The target was NrdH-redoxin from Micromonospora.

Target sequence: MITKLFTFGYGQTCPFTGRKLDDHYATITAATEAECTALMVNLFGAGWAFPYDTPEAAGVDRFGLTEHLRLTVGPAADASREAP

Starting antibody Fv, its heavy (HC) and light (LC) chains each numbered sequentially: VH: QVQLQESGPGLVKPSETLSLTCTVSGGSVITEDDLLGWIRQPPGKGLEWIGSINYDGFTNYNPSLKSRVTISVDTSKNQFSLKMNSMTAADTAVYYCARFDERGLFYTDGDFPDLEDYWGQGTLVTVSS VL: QSALTQPPSVSGAPGQRVAISCTGSSANIGALYFVHWYQQLPRTAPKLLIYGNSNRPSGVPDRFSGSQSGTSASLVITGLQPEDEADYFCQSLDTKDKALVFGTGTKVTVL

Backbone model:
């Protein structure tokens, strides 16, 4: 599983709630980087800015960013599938 | 601590407008993290989302109802409201107001042990001559 | 219209396991990969039972568990108790309509 962070940039709002996303980011975990990006495009279209590999790279602490969403793609949350 | 209470008429005539108010006590009506919503439940049936409004006044309505629905907030009275035009017998339901923590809308593995929605007790609205 | 389908009812004896399915589509559960569950006791408002597929708020017994796979989700009650007799609703978001969507509801009966 790979985790990616996505910043929204300026002038973006959540299409579901109307929250202003200027100082927000999304965290997506999936099997591949492409799946993480596909979820962002599915949810927000072009309404986001850049992908990052780490919170440090995204500037979470440096810019005081707030997490807007945290989603995991697929069945990774099913503990019955996690064999020893 | 935070409590929500619906108020308004229990009986509405067909074609008239329903007007309901939700009064919030024990805290502010809305903060930047809150989403205020209206939900209804016809007798013996399930829940139906009517719509929501956020801190900045962004509204989002159930597509099947949006032509008849208006949700608004009055921060000076610590209230938010539902208006629904052109009521019919099919609109007979218990109407709930609620306040949702927006964080709970998008998390699969967040750790929010105190995540909580606040709901009113519900008010029955009957549409009848 | 409703996008999440649940069986109308399920039943079990005290101590048994029951499962409630919630079937959505690629526009909701299959796009967002999460479901919340609400419990509604008779003549009361719904109460959040499970958030983010499998997380229990404080005060919810561990006999309630949830899971999500594909376009569907499941709520499981183990060790069924008489006080678990209630209506249960799944809830997600619909990405096509950008709106909240509830399931059709399941009445759990304790025999």
């Amino acid at each position: 599983m790979i985790t990616k962070l996505f910043t929204f940039g300026y002038g973006q709002t959540c299409p579901f709630t109307g929250r202003k996303l200027d100082d927000h980011y999304a965290t997506i975990t999936a099997a591949t980087e492409a799946e993480c990006t596909a979820l962002m495009v599915n949810l927000f279209g072009a309404g986001w800015a850049f992908p990052y590999d780490t919170p440090e790279a995204a500037g979470v602490d440096r810019f005081g960013l707030t997490e807007h969403l945290r989603l995991t793609v697929g069945p990774a949350a099913d503990a019955s599938r996690e064999a020893p | 601590q935070v409590q929500l209470q619906e108020s308004g008429p229990g009986l509405v005539k067909p074609s008239e407008t329903l007007s309901l108010t939700c009064t919030v006590s024990g805290g502010s009506v809305i903060t930047e993290d809150d989403l205020l919503g209206w939900i209804r439940q016809p007798p013996g049936k399930g829940l139906e989302w009517i719509g929501s409004i956020n801190y900045d006044g962004f509204t989002n309505y159930n597509p099947s109802l949006k032509s008849r629905v208006t949700i608004s907030v009055d921060t000076s009275k610590n209230q938010f409201s539902l208006k629904m035009n052109s009521m019919t017998a099919a609109d007979t339901a218990v109407y709930y107001c609620a306040r949702f923590d927006e964080r709970g809308l998008f998390y699969t593995d967040g750790d929010f042990p105190d995540l909580e929605d606040y709901w009113g007790q519900g008010t029955l609205v009957t549409v009848s001559s | 219209q409703s996008a999440l389908t649940q069986p109308p009812s399920v039943s079990g004896a005290p101590g048994q396991r029951v499962a409630i399915s919630c079937t959505g589509s690629s526009a909701n559960i299959g796009a967002l990969y999460f479901v919340h569950w609400y419990q509604q006791l008779p003549r009361t408002a719904p109460k959040l039972l499970i958030y983010g597929n499998s997380n229990r708020p404080s005060g919810v017994p561990d006999r309630f568990s949830g899971s999500q796979s594909g376009t569907s989700a499941s709520l499981v009650i183990t060790g069924l108790q008489p006080e678990d007799e209630a209506d249960y609703f799944c809830q997600s978001l619909d990405t096509k309509d950008k709106a909240l969507v509830f399931g059709t509801g399941t009445k759990v009966t304790v025999l």

All structures and binding effects described here were computed; none was measured.

HC F58→H and LC L32→F on the binder: predicted binding went up against the starting sequence. In CDR-H2, the smaller histidine kept contact with target G18 but let go of T17. In CDR-L1, the new phenylalanine reached target F16 as well as L43, plausibly covering more nonpolar surface. Neither swap was tested alone, and both entered the parent sequence, the best so far and the base for further swaps.

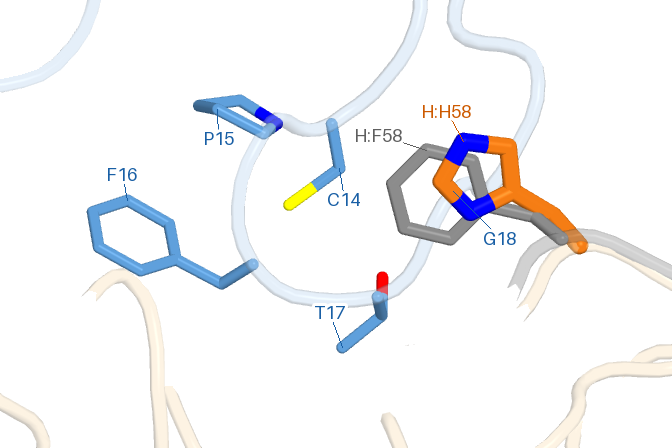
HC F58→H beside target T17 and G18, with the old side chain gray, the new one orange and target residues blue. Dashes in these pictures mark polar contacts in a single prediction; only those that persist from model to model count as bonds in the text.

HC N60→Y, HC D109→Y and LC F32→L were a large loss for predicted binding. HC Y60 traded a hydrogen bond to the target P15 backbone for one to G18, HC Y109 gave up a salt bridge to target R70, and LC L32 fell short of target F16. Replacing small polar groups with bulky rings may have been costly, but the three effects could not be separated.

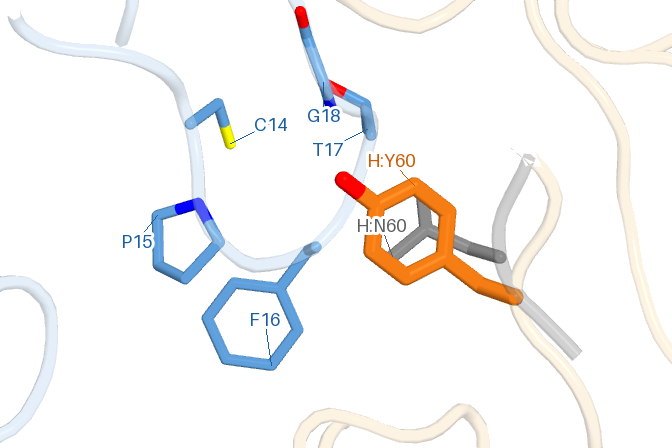
HC N60→Y at the target loop from C14 to G18.

The computed binding call for HC Y107→S, LC A31→Q and LC Y33→R was a loss. HC Y107 had lain against target E67 and R70 and hydrogen-bonded to E67, whereas the short serine only grazed R70. LC Q31 settled against target N42, and LC R33 kept target V73 but lost L71. Removing the CDR-H3 ring was a plausible cause.

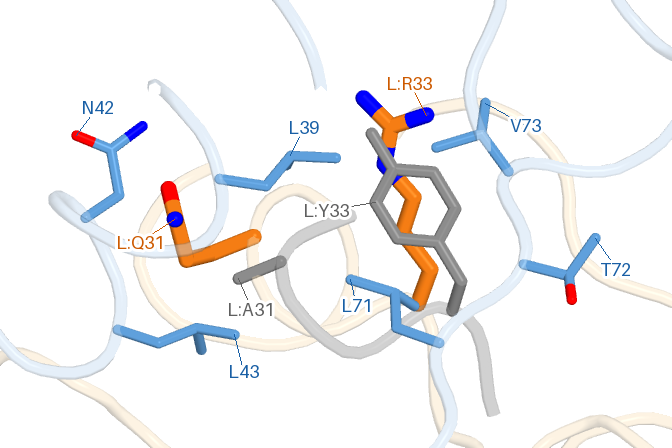
LC Y33→R and A31→Q near target N42, L71 and V73.

With HC F106→Y and LC Y33→G, predicted binding fell below that of the parent sequence. HC F106 had nestled among target C14, F16, T17, H68 and L69, its backbone hydrogen-bonded to that of R70. Tyrosine retained only H68 and L69, suggesting that its hydroxyl suited this largely nonpolar pocket poorly. LC G33, lacking a side chain, also surrendered target L71 and V73.

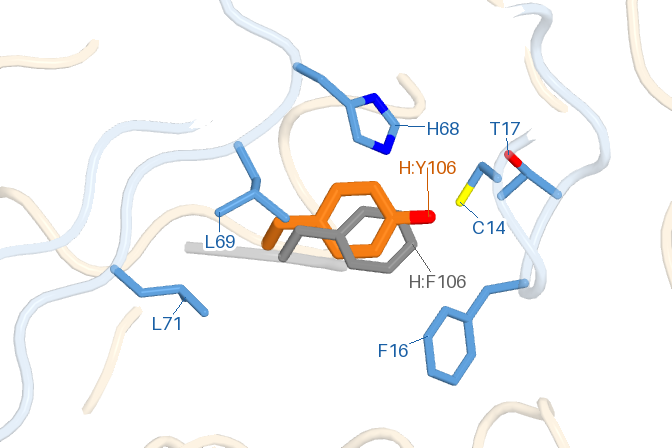
HC F106→Y among target C14, F16, T17, H68 and L69.

HC D111→Y with LC Y33→R was a non-event for modelled binding. Removing the aspartate broke a salt bridge to target R70 but also took a negative charge away from target E67, effects that may have offset each other. LC R33 again held only target V73, which pointed toward HC S107 as the trouble in the earlier design containing this arginine. Neither swap was kept.

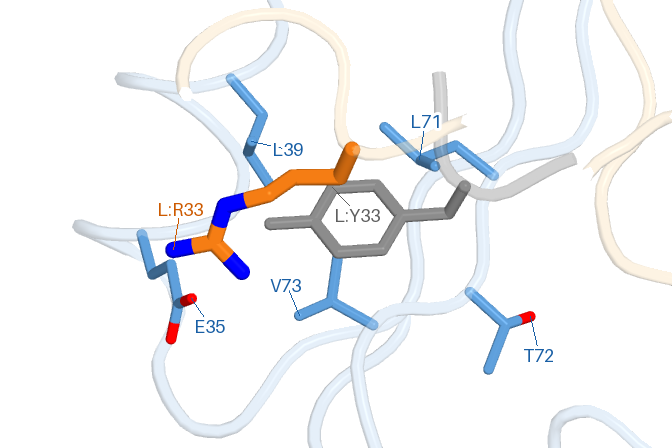
LC Y33→R near target L39, L71 and V73.

For HC Y107→F alone, the predicted binding call was no change. Without the hydroxyl, the residue lost its hydrogen bonding and packing with target E67, though the ring stayed against R70. The ring therefore seemed to matter more than the hydroxyl. The parent sequence kept tyrosine.

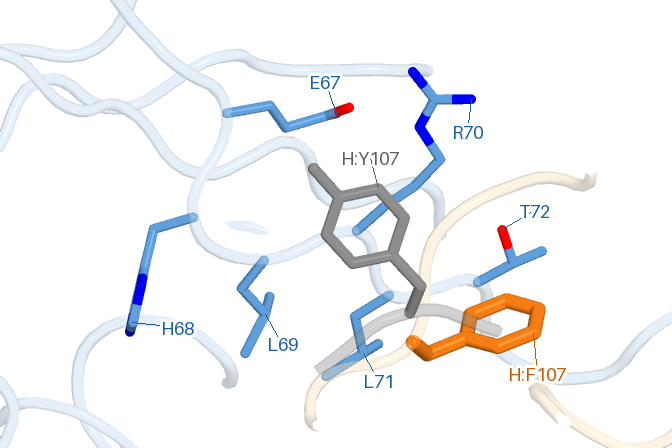
HC Y107→F alongside target E67 to R70.

HC F106→K sent predicted binding down relative to the parent sequence. Lysine still reached target H68 and L69, but lost C14, F16, T17 and the backbone bond to R70, and it brought a positive charge near target R19. This single swap suggested that a flexible, charged chain could not stand in for the pocket's aromatic ring.

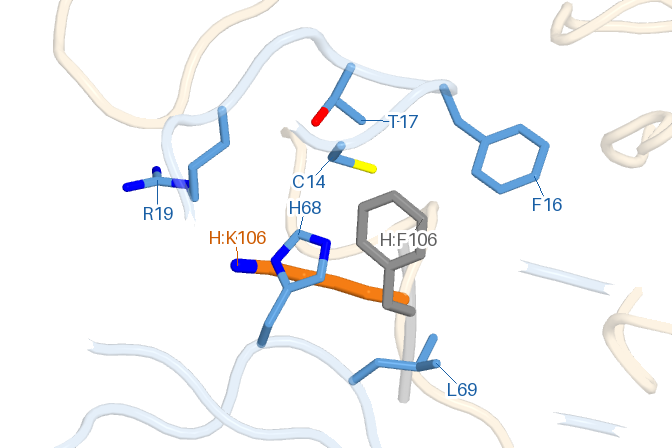
HC F106→K with target F16, R19, H68 and L69.

HC L105→P with HC D111→R was a large loss for expected binding. HC L105 had merely brushed target T17, and proline made no lasting contact, though it may have strained CDR-H3. HC R111 replaced an attraction to target R70 with a like charge. Nearby, HC F106 lost touch with target H68. Repulsion, loop distortion or both could have been responsible.

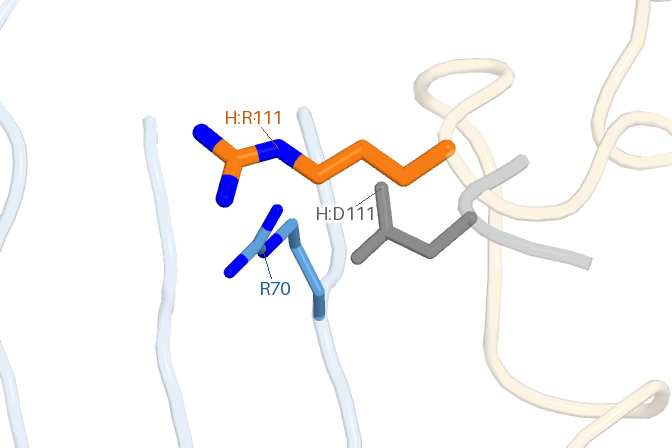
HC D111→R and target R70.

The modelled binding call for HC D33→T was no change. The salt bridge from CDR-H1 to target R19 dwindled to a glancing contact. That ion pair was apparently dispensable, perhaps because HC E102 also paired with R19. The swap was not retained.

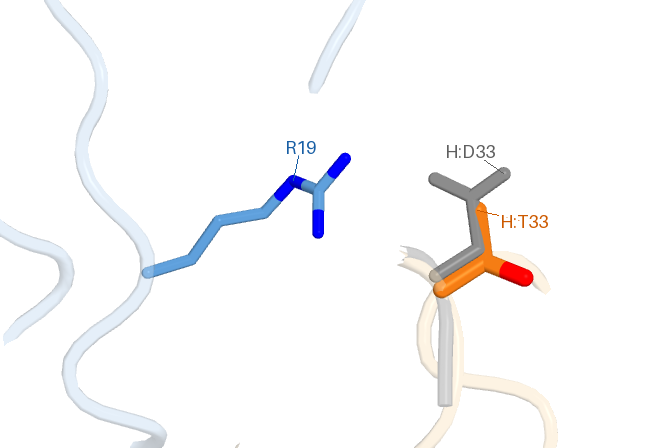
HC D33→T and target R19.

HC N60→L, F106→Y and T108→F together lowered predicted binding. HC L60 rested against target F16 and T17 but could not hydrogen-bond to the P15 backbone. HC Y106 lost target C14 and F16, while HC F108 kept target L71. Neither retained its hydrogen bonding to the target R70 backbone, and the added bulk seemingly did not compensate.

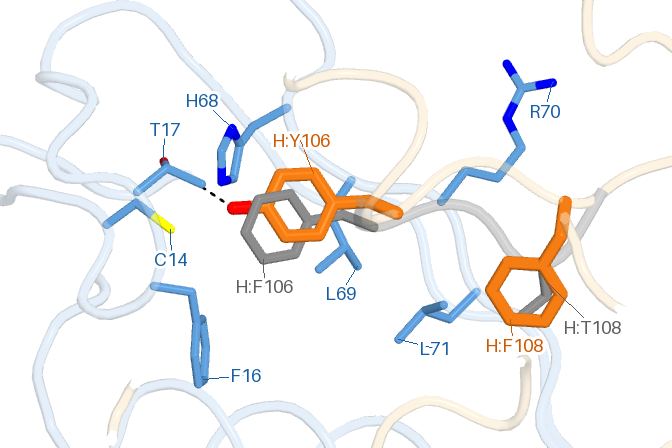
HC F106→Y and T108→F near target F16 and H68 to L71.

HC N60→D, HC D111→S and LC T95→I amounted to a loss for computed binding. Aspartate lacks the amide donor of asparagine, and HC D60 lost the bond to the target P15 backbone, scarcely meeting that loop. HC S111 reduced the salt bridge with target R70 to a hydrogen bond. These losses may have outweighed the new nonpolar contact between LC I95 and target L43.

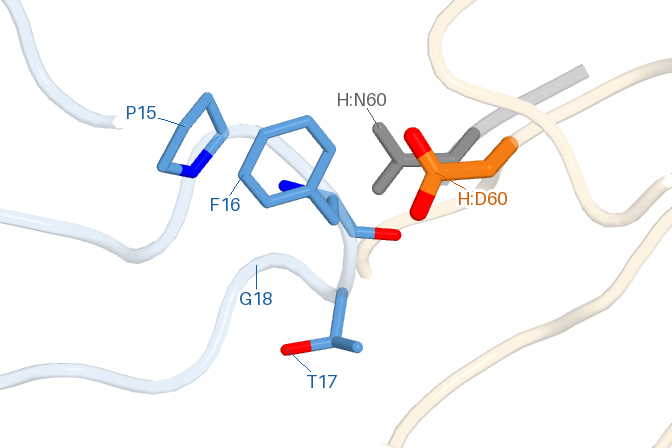
HC N60→D beside target P15 to G18.

For HC D56→W, the predicted binding call was no change. Aspartate had leaned against target K20, whereas tryptophan found no stable partner. The position appeared to contribute little, and the parent sequence stood.

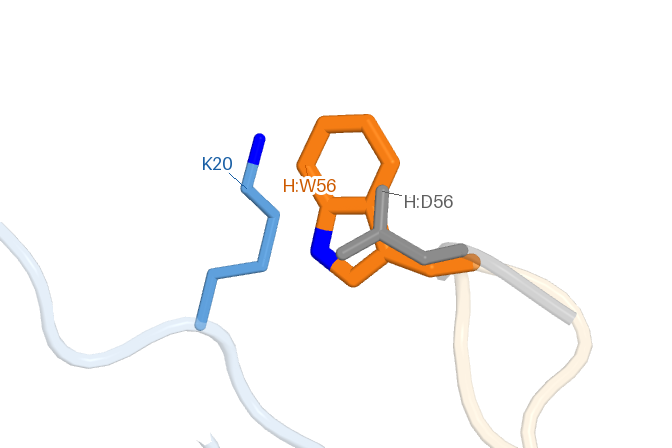
HC D56→W and target K20.

HC H58→F, LC I29→S and LC A31→L on the binder: predicted binding rose above that of the parent sequence. The restored phenylalanine covered target T17 as well as G18, and HC N54 closed against both. Neither new LC residue touched the target consistently, so any effect of theirs was probably indirect. Since the opposite swap at HC 58 had also belonged to an improved design, the contacts did not fully explain the gain. All three swaps were carried forward.

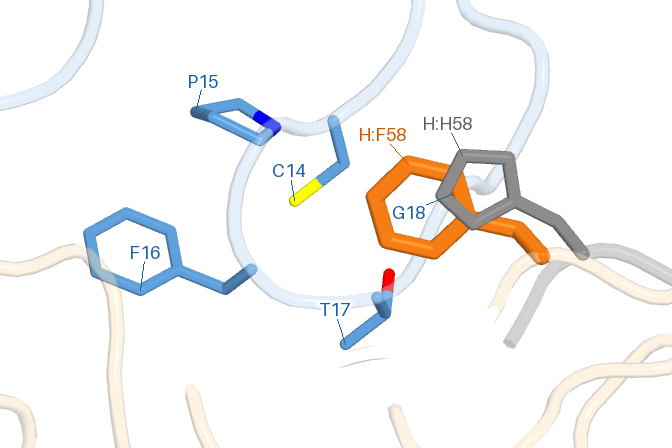
HC H58→F at the target loop containing T17 and G18.

HC F106→Y, LC Y33→H and LC F34→Q were a large loss for predicted binding. This time HC Y106 kept the pocket contacts, but again lacked the backbone bond to target R70. In the new parent sequence, LC Y33 lay against target L39, N42, L43 and L71 and hydrogen-bonded to N42; histidine gained V73 but lost N42 and L43. Polar LC Q34 largely abandoned target L69 and L71. Poorer coverage of this leucine-rich surface probably contributed.

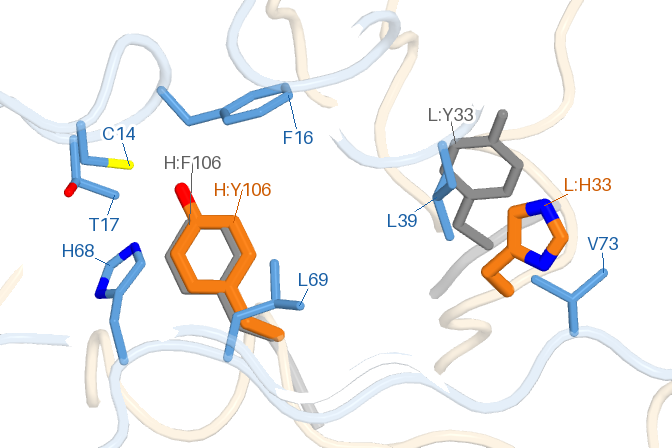
HC F106→Y and LC Y33→H with target F16, L39, L69 and V73.

The computed binding call for HC D33→E with HC D56→L was no change. Glutamate preserved the charge but not the salt bridge to target R19, while leucine made closer contact with target K20. Both positions again looked tolerant, and neither swap was kept.

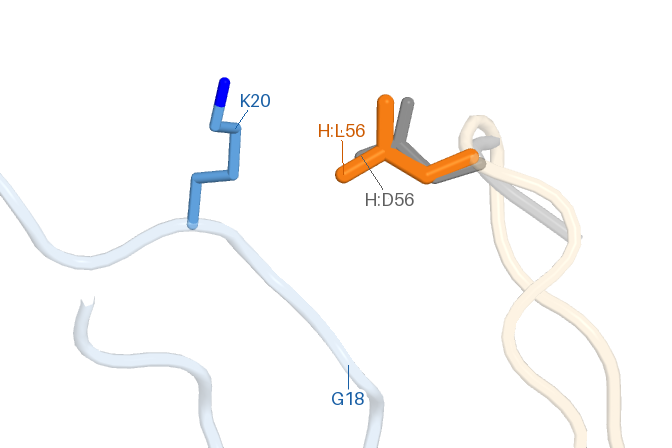
HC D56→L near target G18 and K20.

HC Y107→F, tried again on the updated parent sequence, moved predicted binding up. Hydrogen bonding to target E67 disappeared as before, but now the ring held E67, H68 and R70 and added L69. Broader packing along this stretch may explain why a formerly neutral swap helped in a different background. It joined the parent sequence.

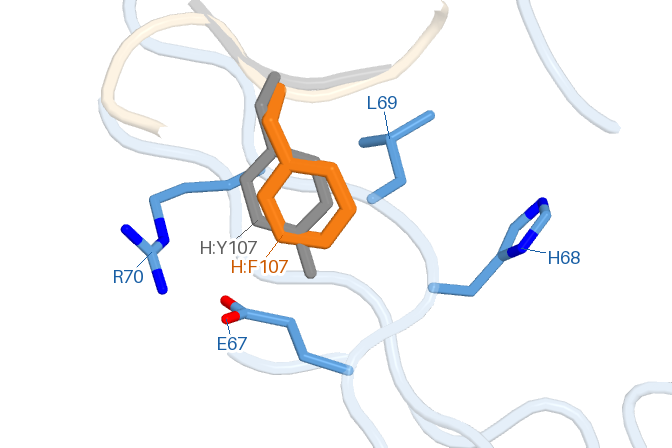
HC Y107→F beside target E67 to R70, with the old binder overlaid on the new pose.

HC L105→Y, LC G30→F and LC Y33→E were a loss for modelled binding. Neither new aromatic ring made lasting contact with the target. LC E33 touched target L71 and V73 but lost L39, L43 and the packing and hydrogen bond with N42. A carboxylate was probably a poor substitute for tyrosine on that mostly nonpolar patch, although its effect was not isolated.

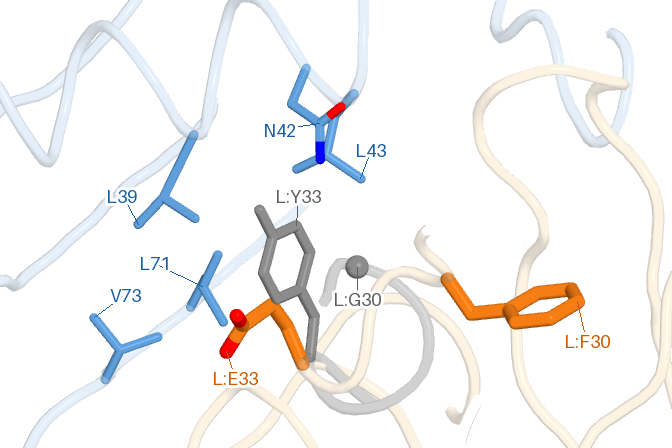
LC Y33→E and G30→F near target L39, N42, L43 and L71.

The best design overall carried HC Y107→F and LC I29→S, A31→L and L32→F, with HC F58 back as it began. It was predicted to bind far better than the starting sequence, through a confidently modelled interface.

Final sequence: VH: QVQLQESGPGLVKPSETLSLTCTVSGGSVITEDDLLGWIRQPPGKGLEWIGSINYDGFTNYNPSLKSRVTISVDTSKNQFSLKMNSMTAADTAVYYCARFDERGLFFTDGDFPDLEDYWGQGTLVTVSS VL: QSALTQPPSVSGAPGQRVAISCTGSSANSGLFYFVHWYQQLPRTAPKLLIYGNSNRPSGVPDRFSGSQSGTSASLVITGLQPEDEADYFCQSLDTKDKALVFGTGTKVTVL

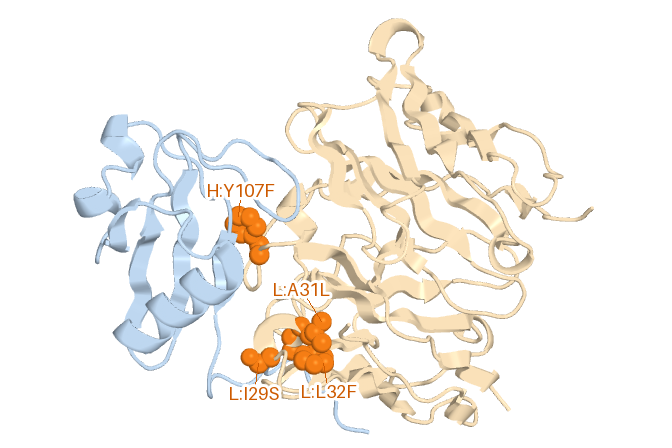
The final complex, with the target pale blue, the binder pale orange and side chains that differ from the start as orange spheres.

Against this target, the predictions favored aromatic packing supported by backbone hydrogen bonds. HC 106 did best as phenylalanine, between the target's C14 to T17 loop and H68 and L69. HC 107 favored a ring along target E67 to R70, preferably phenylalanine in the final background, while HC T108 and D109 bonded to the strand at target R70 and T72. The amides of HC N54 and N60 held the backbone of target F16 to G18, with HC F58 alongside. LC Y33 and F34 covered the target's L39, L43, L69 and L71, although the evidence for them, as for HC 60, 108 and 109, came from combined swaps.

The predictions disfavored lysine at HC 106 and every design with tyrosine there, as well as designs that replaced HC N60, removed the ring at HC 107, or combined proline at HC 105 with a positive charge near target R70. HC 33 and 56 tolerated the swaps tried but offered no predicted gain.